Client: My target is a DUF2190 family protein from Verrucomicrobiota: MSSFSNYLENALLDHVFGATAFTAPGTLYAALFTTSPADDDSGVEVTGGSYARVAITNNDTNFPAASGGAKSNGNAITFPTATADWGTVVAVGLYDASSGGNLIGWATITSQAVPSGVTASIAAGDLDITLD

The starting design is a 69-residue minibinder: RSKFRARTEFEYPLGGNESLYGINEEDMSVFALKKGDEVIEAWARDNDTGEERKVSKEEFEELVKLIRQ

A model of the two together, with the target as the first chain:
Amino acid sequence: MSSFSNYLENALLDHVFGATAFTAPGTLYAALFTTSPADDDSGVEVTGGSYARVAITNNDTNFPAASGGAKSNGNAITFPTATADWGTVVAVGLYDASSGGNLIGWATITSQAVPSGVTASIAAGDLDITLD
Amino acid sequence: RSKFRARTEFEYPLGGNESLYGINEEDMSVFALKKGDEVIEAWARDNDTGEERKVSKEEFEELVKLIRQ
Repeated sequence: MSSFSNYLENALLDHVFGATAFTAPGTLYAALFTTSPADDDSGVEVTGGSYARVAITNNDTNFPAASGGAKSNGNAITFPTATADWGTVVAVGLYDASSGGNLIGWATITSQAVPSGVTASIAAGDLDITLD
Repeated sequence: RSKFRARTEFEYPLGGNESLYGINEEDMSVFALKKGDEVIEAWARDNDTGEERKVSKEEFEELVKLIRQ
């Protein structure tokens, strides 16, 4: 299960059809969840254990130009090594802020326990974003 | 239709210069017990059934490539 968020979908529709201004975030932030956020950002994000969202400068190096309605991450996204149990991670998402902010998009992932000592990552090319 | 898809990796140190590596995608996960950079043992899990099977180092590398296609 995955999608752009309700926020992004409405922002893009209003921007293209109705000419409402929309400014791309300067930085995107990758986040992990123990309960999926869904389109309305109603999930539960990981907390504690040195967890922090991963900042990704929003540029064409980190998100190379779209082709065929598809983009992917140009560089790896590596989360901090957990220093306490993060729980079972079931989803990943992107936000426009290091805390709070607007959910941009999300995907469920195969569930993965992340106890202390584990490093989770998404290699270059492994976060796929499509619109078709 | 809009989609996000992520393939996630993890590494868990086991001590003695050994670690557990894994890469997950929706249908399949592939794991390796490593000592340093060397794959000592590897296996694959069917994520629909939960069944696991041992795989060779060569098949592990091939499956990781398939996951990333």

How does it sit?

Consultant: Its first strand pairs, backbone to backbone, with target residues from T119 to D132. Along that strand, binder F4 nestles among target F4, L94, G105, W106, A107 and I129. Binder R5, R7 and helix residue R68 form salt bridges to the target's D126/D128 patch, while the second strand meets target T110 and Q112. Every structure and every verdict on binding here comes from computation, not experiment.

Client: The first candidate has two swaps in that first strand, F4P and T8L. Binder F4 fills the hydrophobic pocket, and T8 rests on target I109.

Consultant: It is predicted to bind more weakly, so the start remains the incumbent, our best design so far. L8 reaches target L32, I109 and I122, but P4 only grazes target S2. Proline probably empties the pocket and disturbs strand pairing, though the two effects cannot be separated.

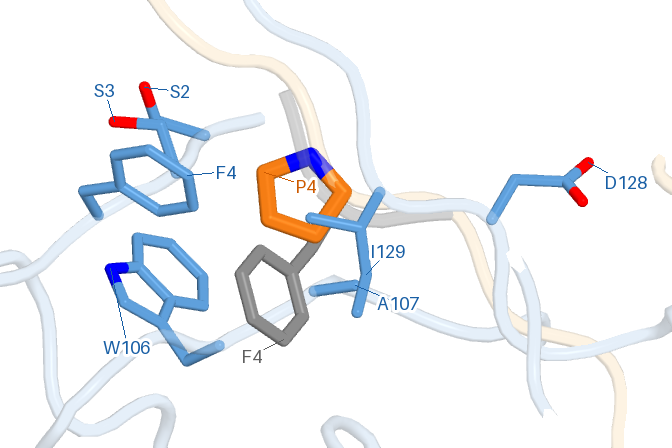
F4P near target F4, W106 and I129, with the old side chain gray, the new one orange and target residues blue. These views use one predicted model apiece and draw its polar contacts as dashes; the description keeps to bonds found in a majority of the models.

Client: What about T8N with N24K? T8 touches target I109, while second-strand N24 lies against target T110 and hydrogen-bonds to Q112.

Consultant: That candidate is far inferior by the score. No reliable bound arrangement emerges, so there are no contacts to explain the loss.

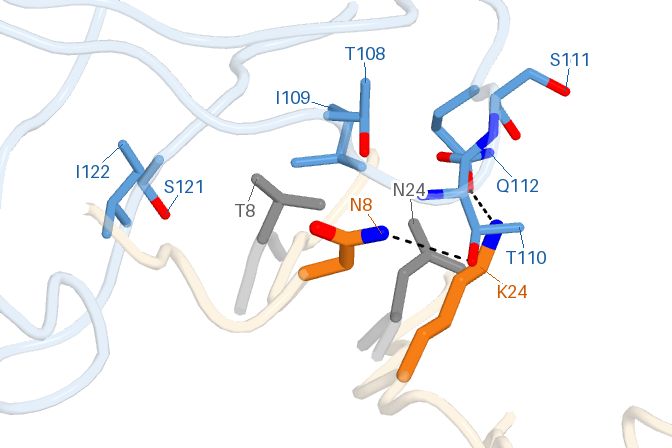
T8N and N24K around target I109, T110 and Q112.

Client: And R1S? R1, at the binder's tip, pairs its backbone with target D132.

Consultant: The swap is predicted to be tolerated, without displacing the incumbent. S1 keeps the pairing and adds hydrogen bonding to D132, while binder R5 loses its salt bridge to target D128. Arginine seems unnecessary at the tip.

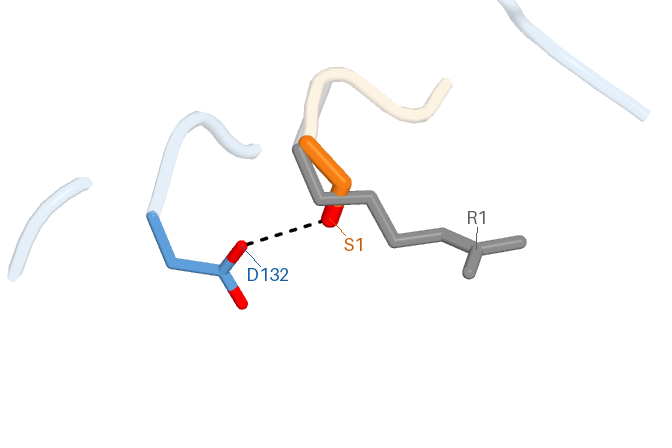
R1S beside target D132.

Client: Next is Y12L with D27K. First-strand Y12 lies over target G117 and V118; loop residue D27 has no stable contact.

Consultant: This pair is predicted to bind much more tightly and becomes the incumbent. L12 covers the same residues, K27 makes no lasting contact, and binder R7 gains a hydrogen bond to the target's D126 backbone. Leucine may fit better, or the charge reversal may suit an acidic target, but the contacts do not settle it.

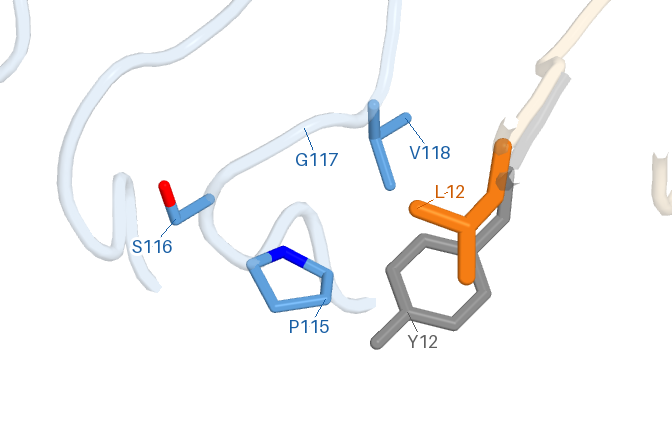
Y12L beside target G117 and V118.

Client: How do F4H and E11M fare? Binder F4 occupies the pocket, and E11 pairs with the backbone of target T119.

Consultant: Together they are predicted to be severely damaging. M11 keeps the pairing. H4 hydrogen-bonds to the backbone of target S3 and F4 but leaves L94, G105, W106 and A107. A polar ring probably suits this greasy site poorly, although E11M may contribute.

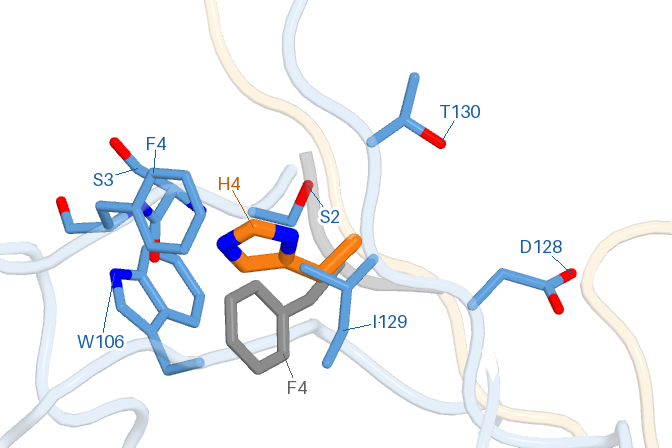
F4H among target S3, F4, W106 and I129.

Client: Consider K3E with R7Y. K3 pairs with target T130. R7 hydrogen-bonds to the target backbone at G125 and D126 and forms a salt bridge with D128.

Consultant: By the score, this is far inferior. Strand pairing survives, and Y7 still leans on D126, but the salt bridges from binder R5, R7 and R68 disappear. Both swaps make the binder more negative, which likely works against it at this acidic patch.

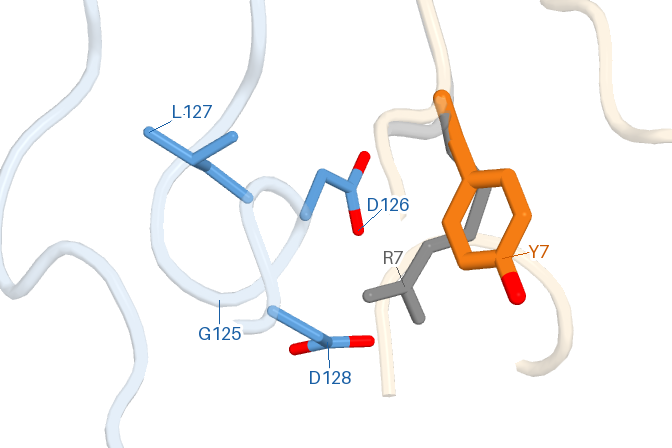
R7Y near target G125, D126 and D128.

Client: What does F4L do alone, given the phenylalanine's reach across the pocket to target L94?

Consultant: It comes out level by the score, and the incumbent stays. L4 holds target F4, G105, W106 and I129 while giving up L94 and A107. A sizable hydrophobic side chain apparently suffices without a ring.

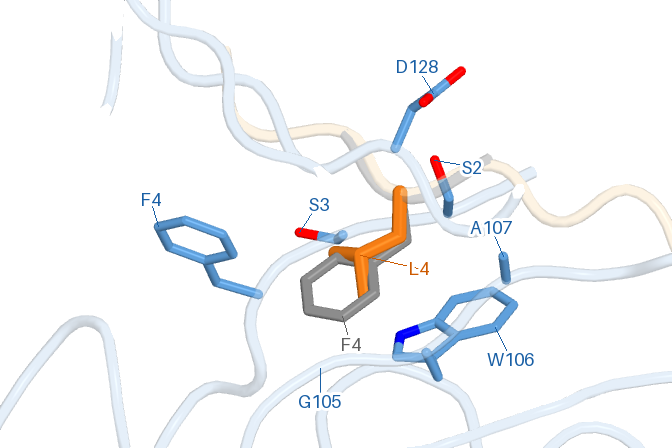
F4L beside target F4, G105 and W106.

Client: And F4T, replacing that same pocket-filling ring?

Consultant: Threonine is predicted to bind more weakly. It keeps the backbone hydrogen bond to target S2 but packs only against W106 and A107. It is probably too short and polar to fill the site.

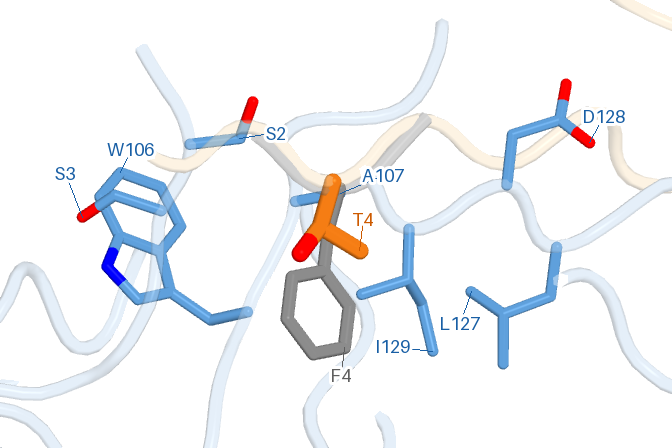
F4T near target W106, A107 and I129.

Client: Now T8I. In the incumbent, T8 touches target I109 and I122.

Consultant: This swap is predicted to be advantageous and is carried forward. I8 retains both contacts and adds target V92, while binder F10 and N24 settle against I109. Isoleucine keeps threonine's strand-friendly branching but has no hydroxyl, which likely suits these hydrophobic neighbors.

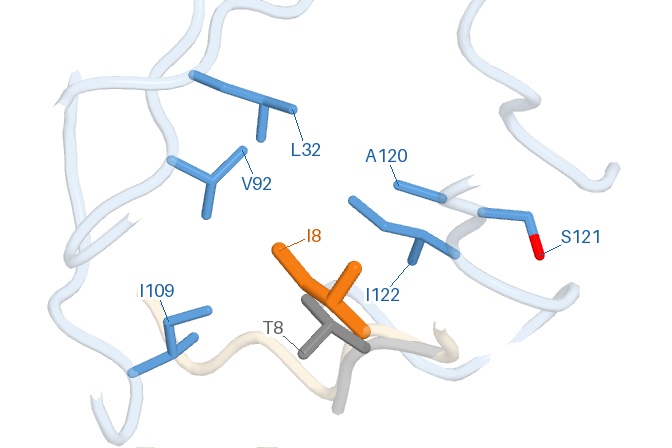
T8I among target V92, I109 and I122.

Client: What about E9A? Binder E9 pairs with the backbone of target S121 and sits near D126, another negative charge.

Consultant: The candidate is predicted to bind far more weakly, despite removing that apparent repulsion. A9 keeps the pairing, but binder F10 leaves target I109, and hydrogen bonds from binder S2 to target E9 and from binder R7 to target D126 vanish. Other contacts form, so the size of the loss is poorly explained; the glutamate may help position its neighbors.

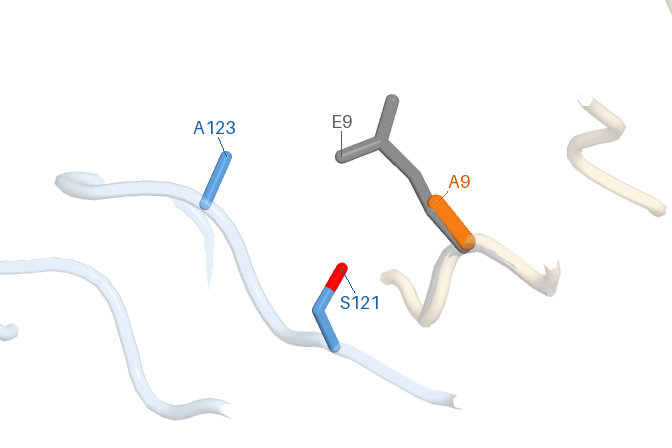
E9A beside target S121 and A123.

Client: Take F4Y with R45N. Binder F4 sits in the pocket, and fourth-strand R45 hydrogen-bonds to the target's S111 backbone.

Consultant: The pair is predicted to be tolerated, with no gain to keep. Y4 preserves the pocket contacts and adds target S3 and A107, while N45 loses touch with the target. The pocket seems to accept another large aromatic residue.

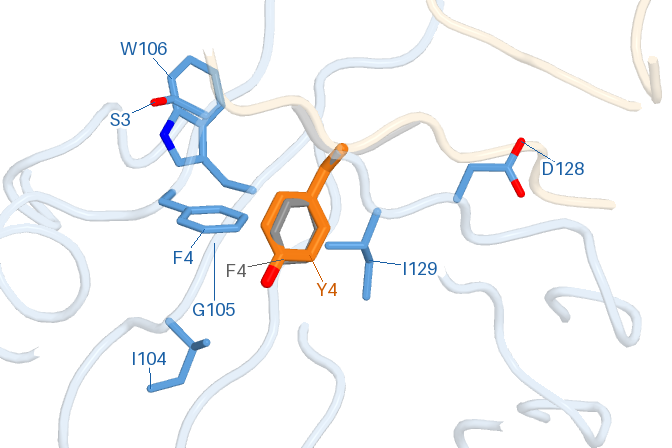
F4Y among target S3, F4, W106 and I129.

Client: And A6G with N47T? First-strand A6 just brushes target V92, A107, I109, D126 and L127; loop residue N47 rests on target T110.

Consultant: The score is essentially unchanged, so the incumbent stands. G6 skims the same residues, and T47 hydrogen-bonds to T110 as binder N24 loses its bond to that side chain, perhaps an even trade.

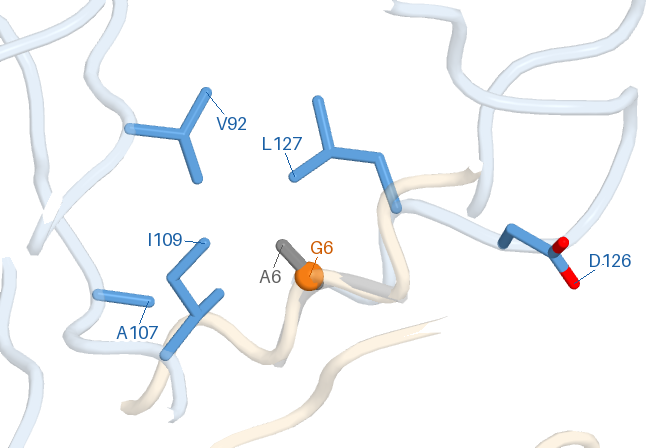
A6G near target V92, A107, I109 and L127.

Client: How about N24Y? N24 now touches target I109 and hydrogen-bonds to T110 and Q112.

Consultant: That swap is predicted to be damaging. Y24 lies against T110 and Q112 without those hydrogen bonds, and binder R45 lets go of target S111. A compact amide probably matches these polar groups better than a bulky ring.

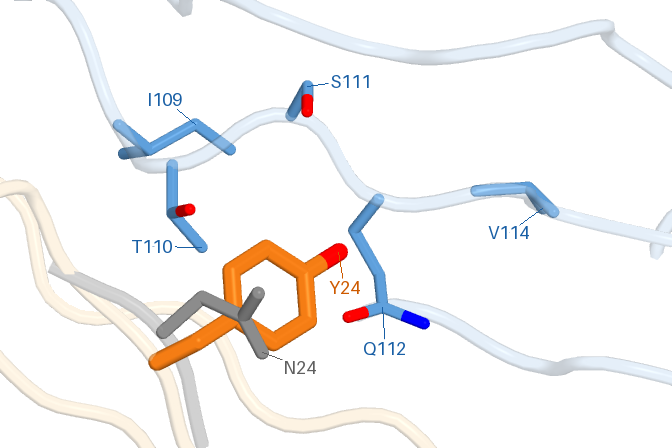
N24Y beside target I109, T110 and Q112.

Client: Next, R45T with R68A. R45 bonds to the target's S111 backbone, and R68 forms a salt bridge with target D126.

Consultant: The result is inferior by the score. T45 only grazes target T110, and A68 has no stable contact. Since the R45N candidate holds level without the S111 bond, the lost salt bridge is the likelier cause, though it is not isolated.

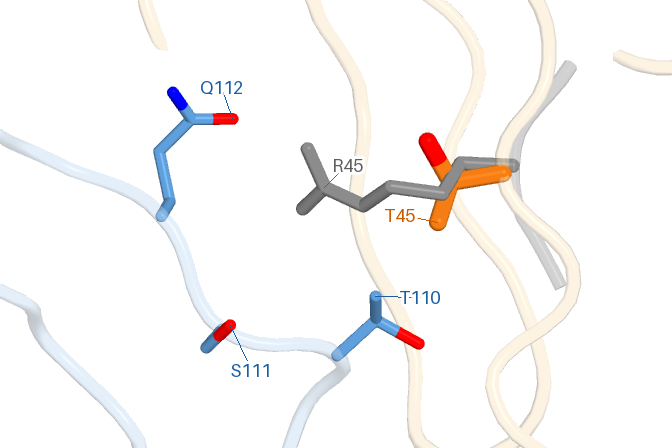
R45T near target T110, S111 and Q112.

Client: What happens with K3S and F4D? K3 pairs with target T130, and binder F4 is lodged in the pocket.

Consultant: This candidate is predicted to bind much more weakly. The start of the strand shifts: binder S3 loses the pairing, and D4 moves to target M1, S2, D128 and T130. Burying a charge among hydrophobic residues is costly, which may drive the rearrangement.

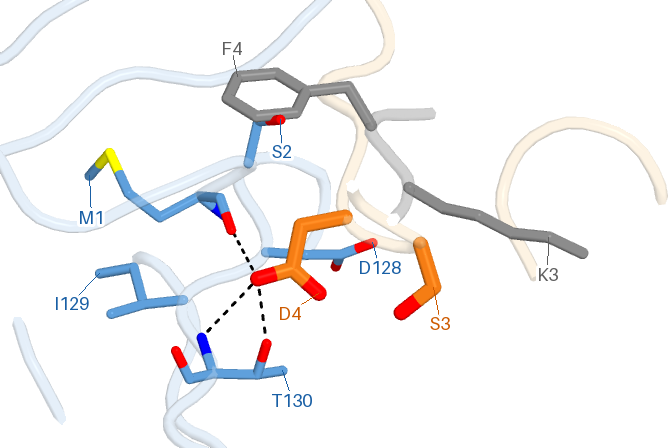
F4D and K3S, with the old binder laid onto the new pose, near target M1, S2, D128 and T130.

Client: And E26N with R45Q? Loop residue E26 hydrogen-bonds to the target backbone at M1, as R45 does at S111.

Consultant: It is neither superior nor inferior by the score, and is not kept. N26 retains the M1 bond and adds one to target T108, while Q45 disengages. These changes may cancel or simply matter little.

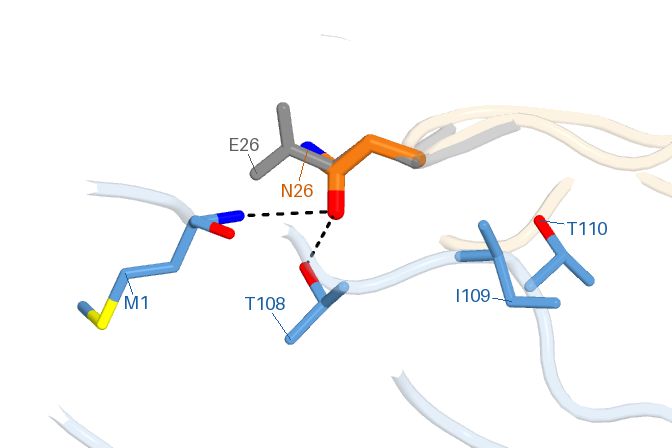
E26N beside target M1 and T108.

Client: What about R45L alone, replacing the arginine that reaches target S111?

Consultant: Leucine is predicted to be tolerated, leaving the incumbent in place. L45 loses the hydrogen bond and hardly meets target T110, suggesting that the S111 bond is dispensable.

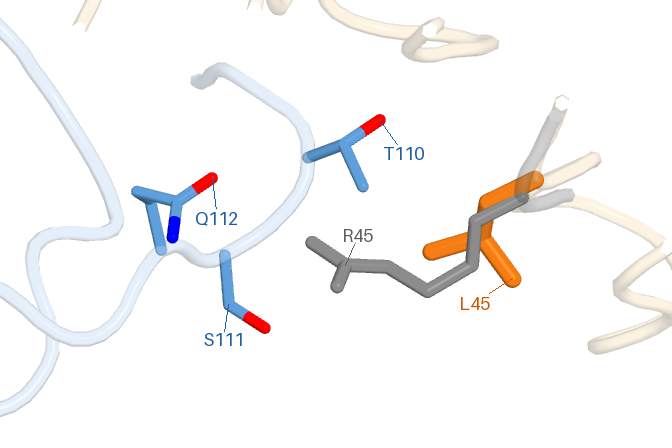
R45L near target T110 and S111.

Client: And K27T? In its loop, K27 only brushes target T110.

Consultant: It is predicted to bind about as tightly, so K27 stays. T27 makes the same glancing contact. Positive charge here seems unnecessary, so the earlier gain may owe more to L12 or to removing D27.

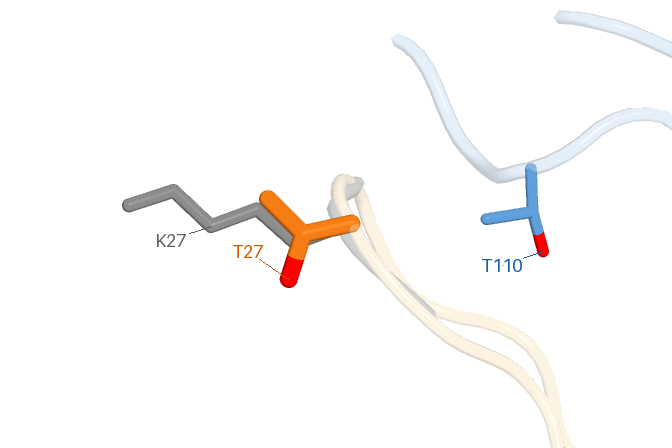
K27T beside target T110.

Client: How do E25D and N47A fare? Second-strand E25 holds target T110 through its backbone, and N47 rests against the same residue.

Consultant: They are superior by the score and make the new incumbent. D25 and A47 keep those contacts. Binder M28 adds a backbone hydrogen bond to T110, and N24 exchanges its bond to the T110 side chain for packing. Smaller side chains may let the region settle, but neither swap can take sole credit.

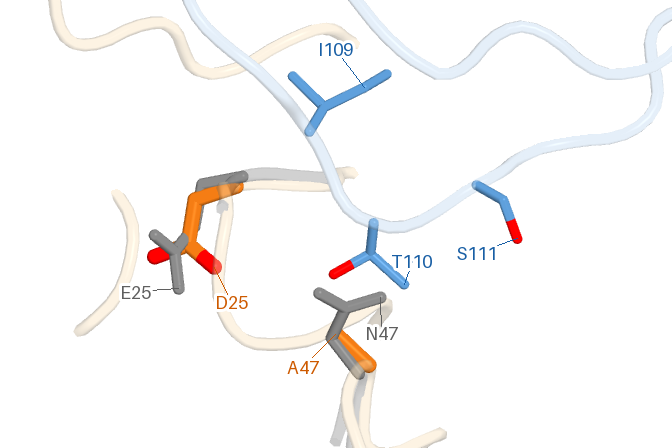
E25D and N47A around target I109, T110 and S111.

Client: Which design is best overall?

Consultant: The one carrying T8I, Y12L, E25D, D27K and N47A: RSKFRARIEFELPLGGNESLYGINDEKMSVFALKKGDEVIEAWARDADTGEERKVSKEEFEELVKLIRQ

It is predicted to bind far more tightly than the start, with a confidently modelled interface.

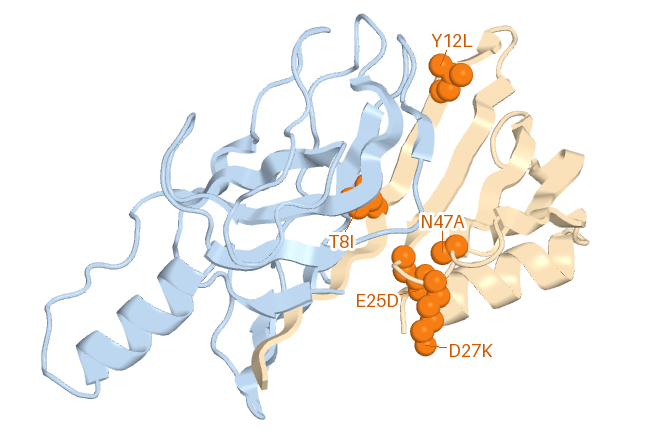
The whole final complex, with the target pale blue, the binder pale orange and side chains that differ from the start as orange spheres.

Client: So what does this target want from a binder?

Consultant: The predictions favor a strand paired along the target's T119 to D132 stretch and anchored by hydrophobic side chains. Binder position 4 suits phenylalanine, leucine or tyrosine, whereas candidates with proline, histidine, threonine or aspartate there lose ground. Position 8 suits isoleucine against target V92, I109 and I122, with binder F10 packing nearby.

They also favor keeping binder R7 and R68 at the acidic D126/D128 patch, and a small hydrogen-bonding residue at position 24, facing target T110 and Q112. Avoid tyrosine at 24, and avoid trimming binder E9 to alanine merely because its charge looks misplaced. L12 with K27, and D25 with A47, are supported only as pairs, while binder positions 1, 27 and 45 appear to allow some variation.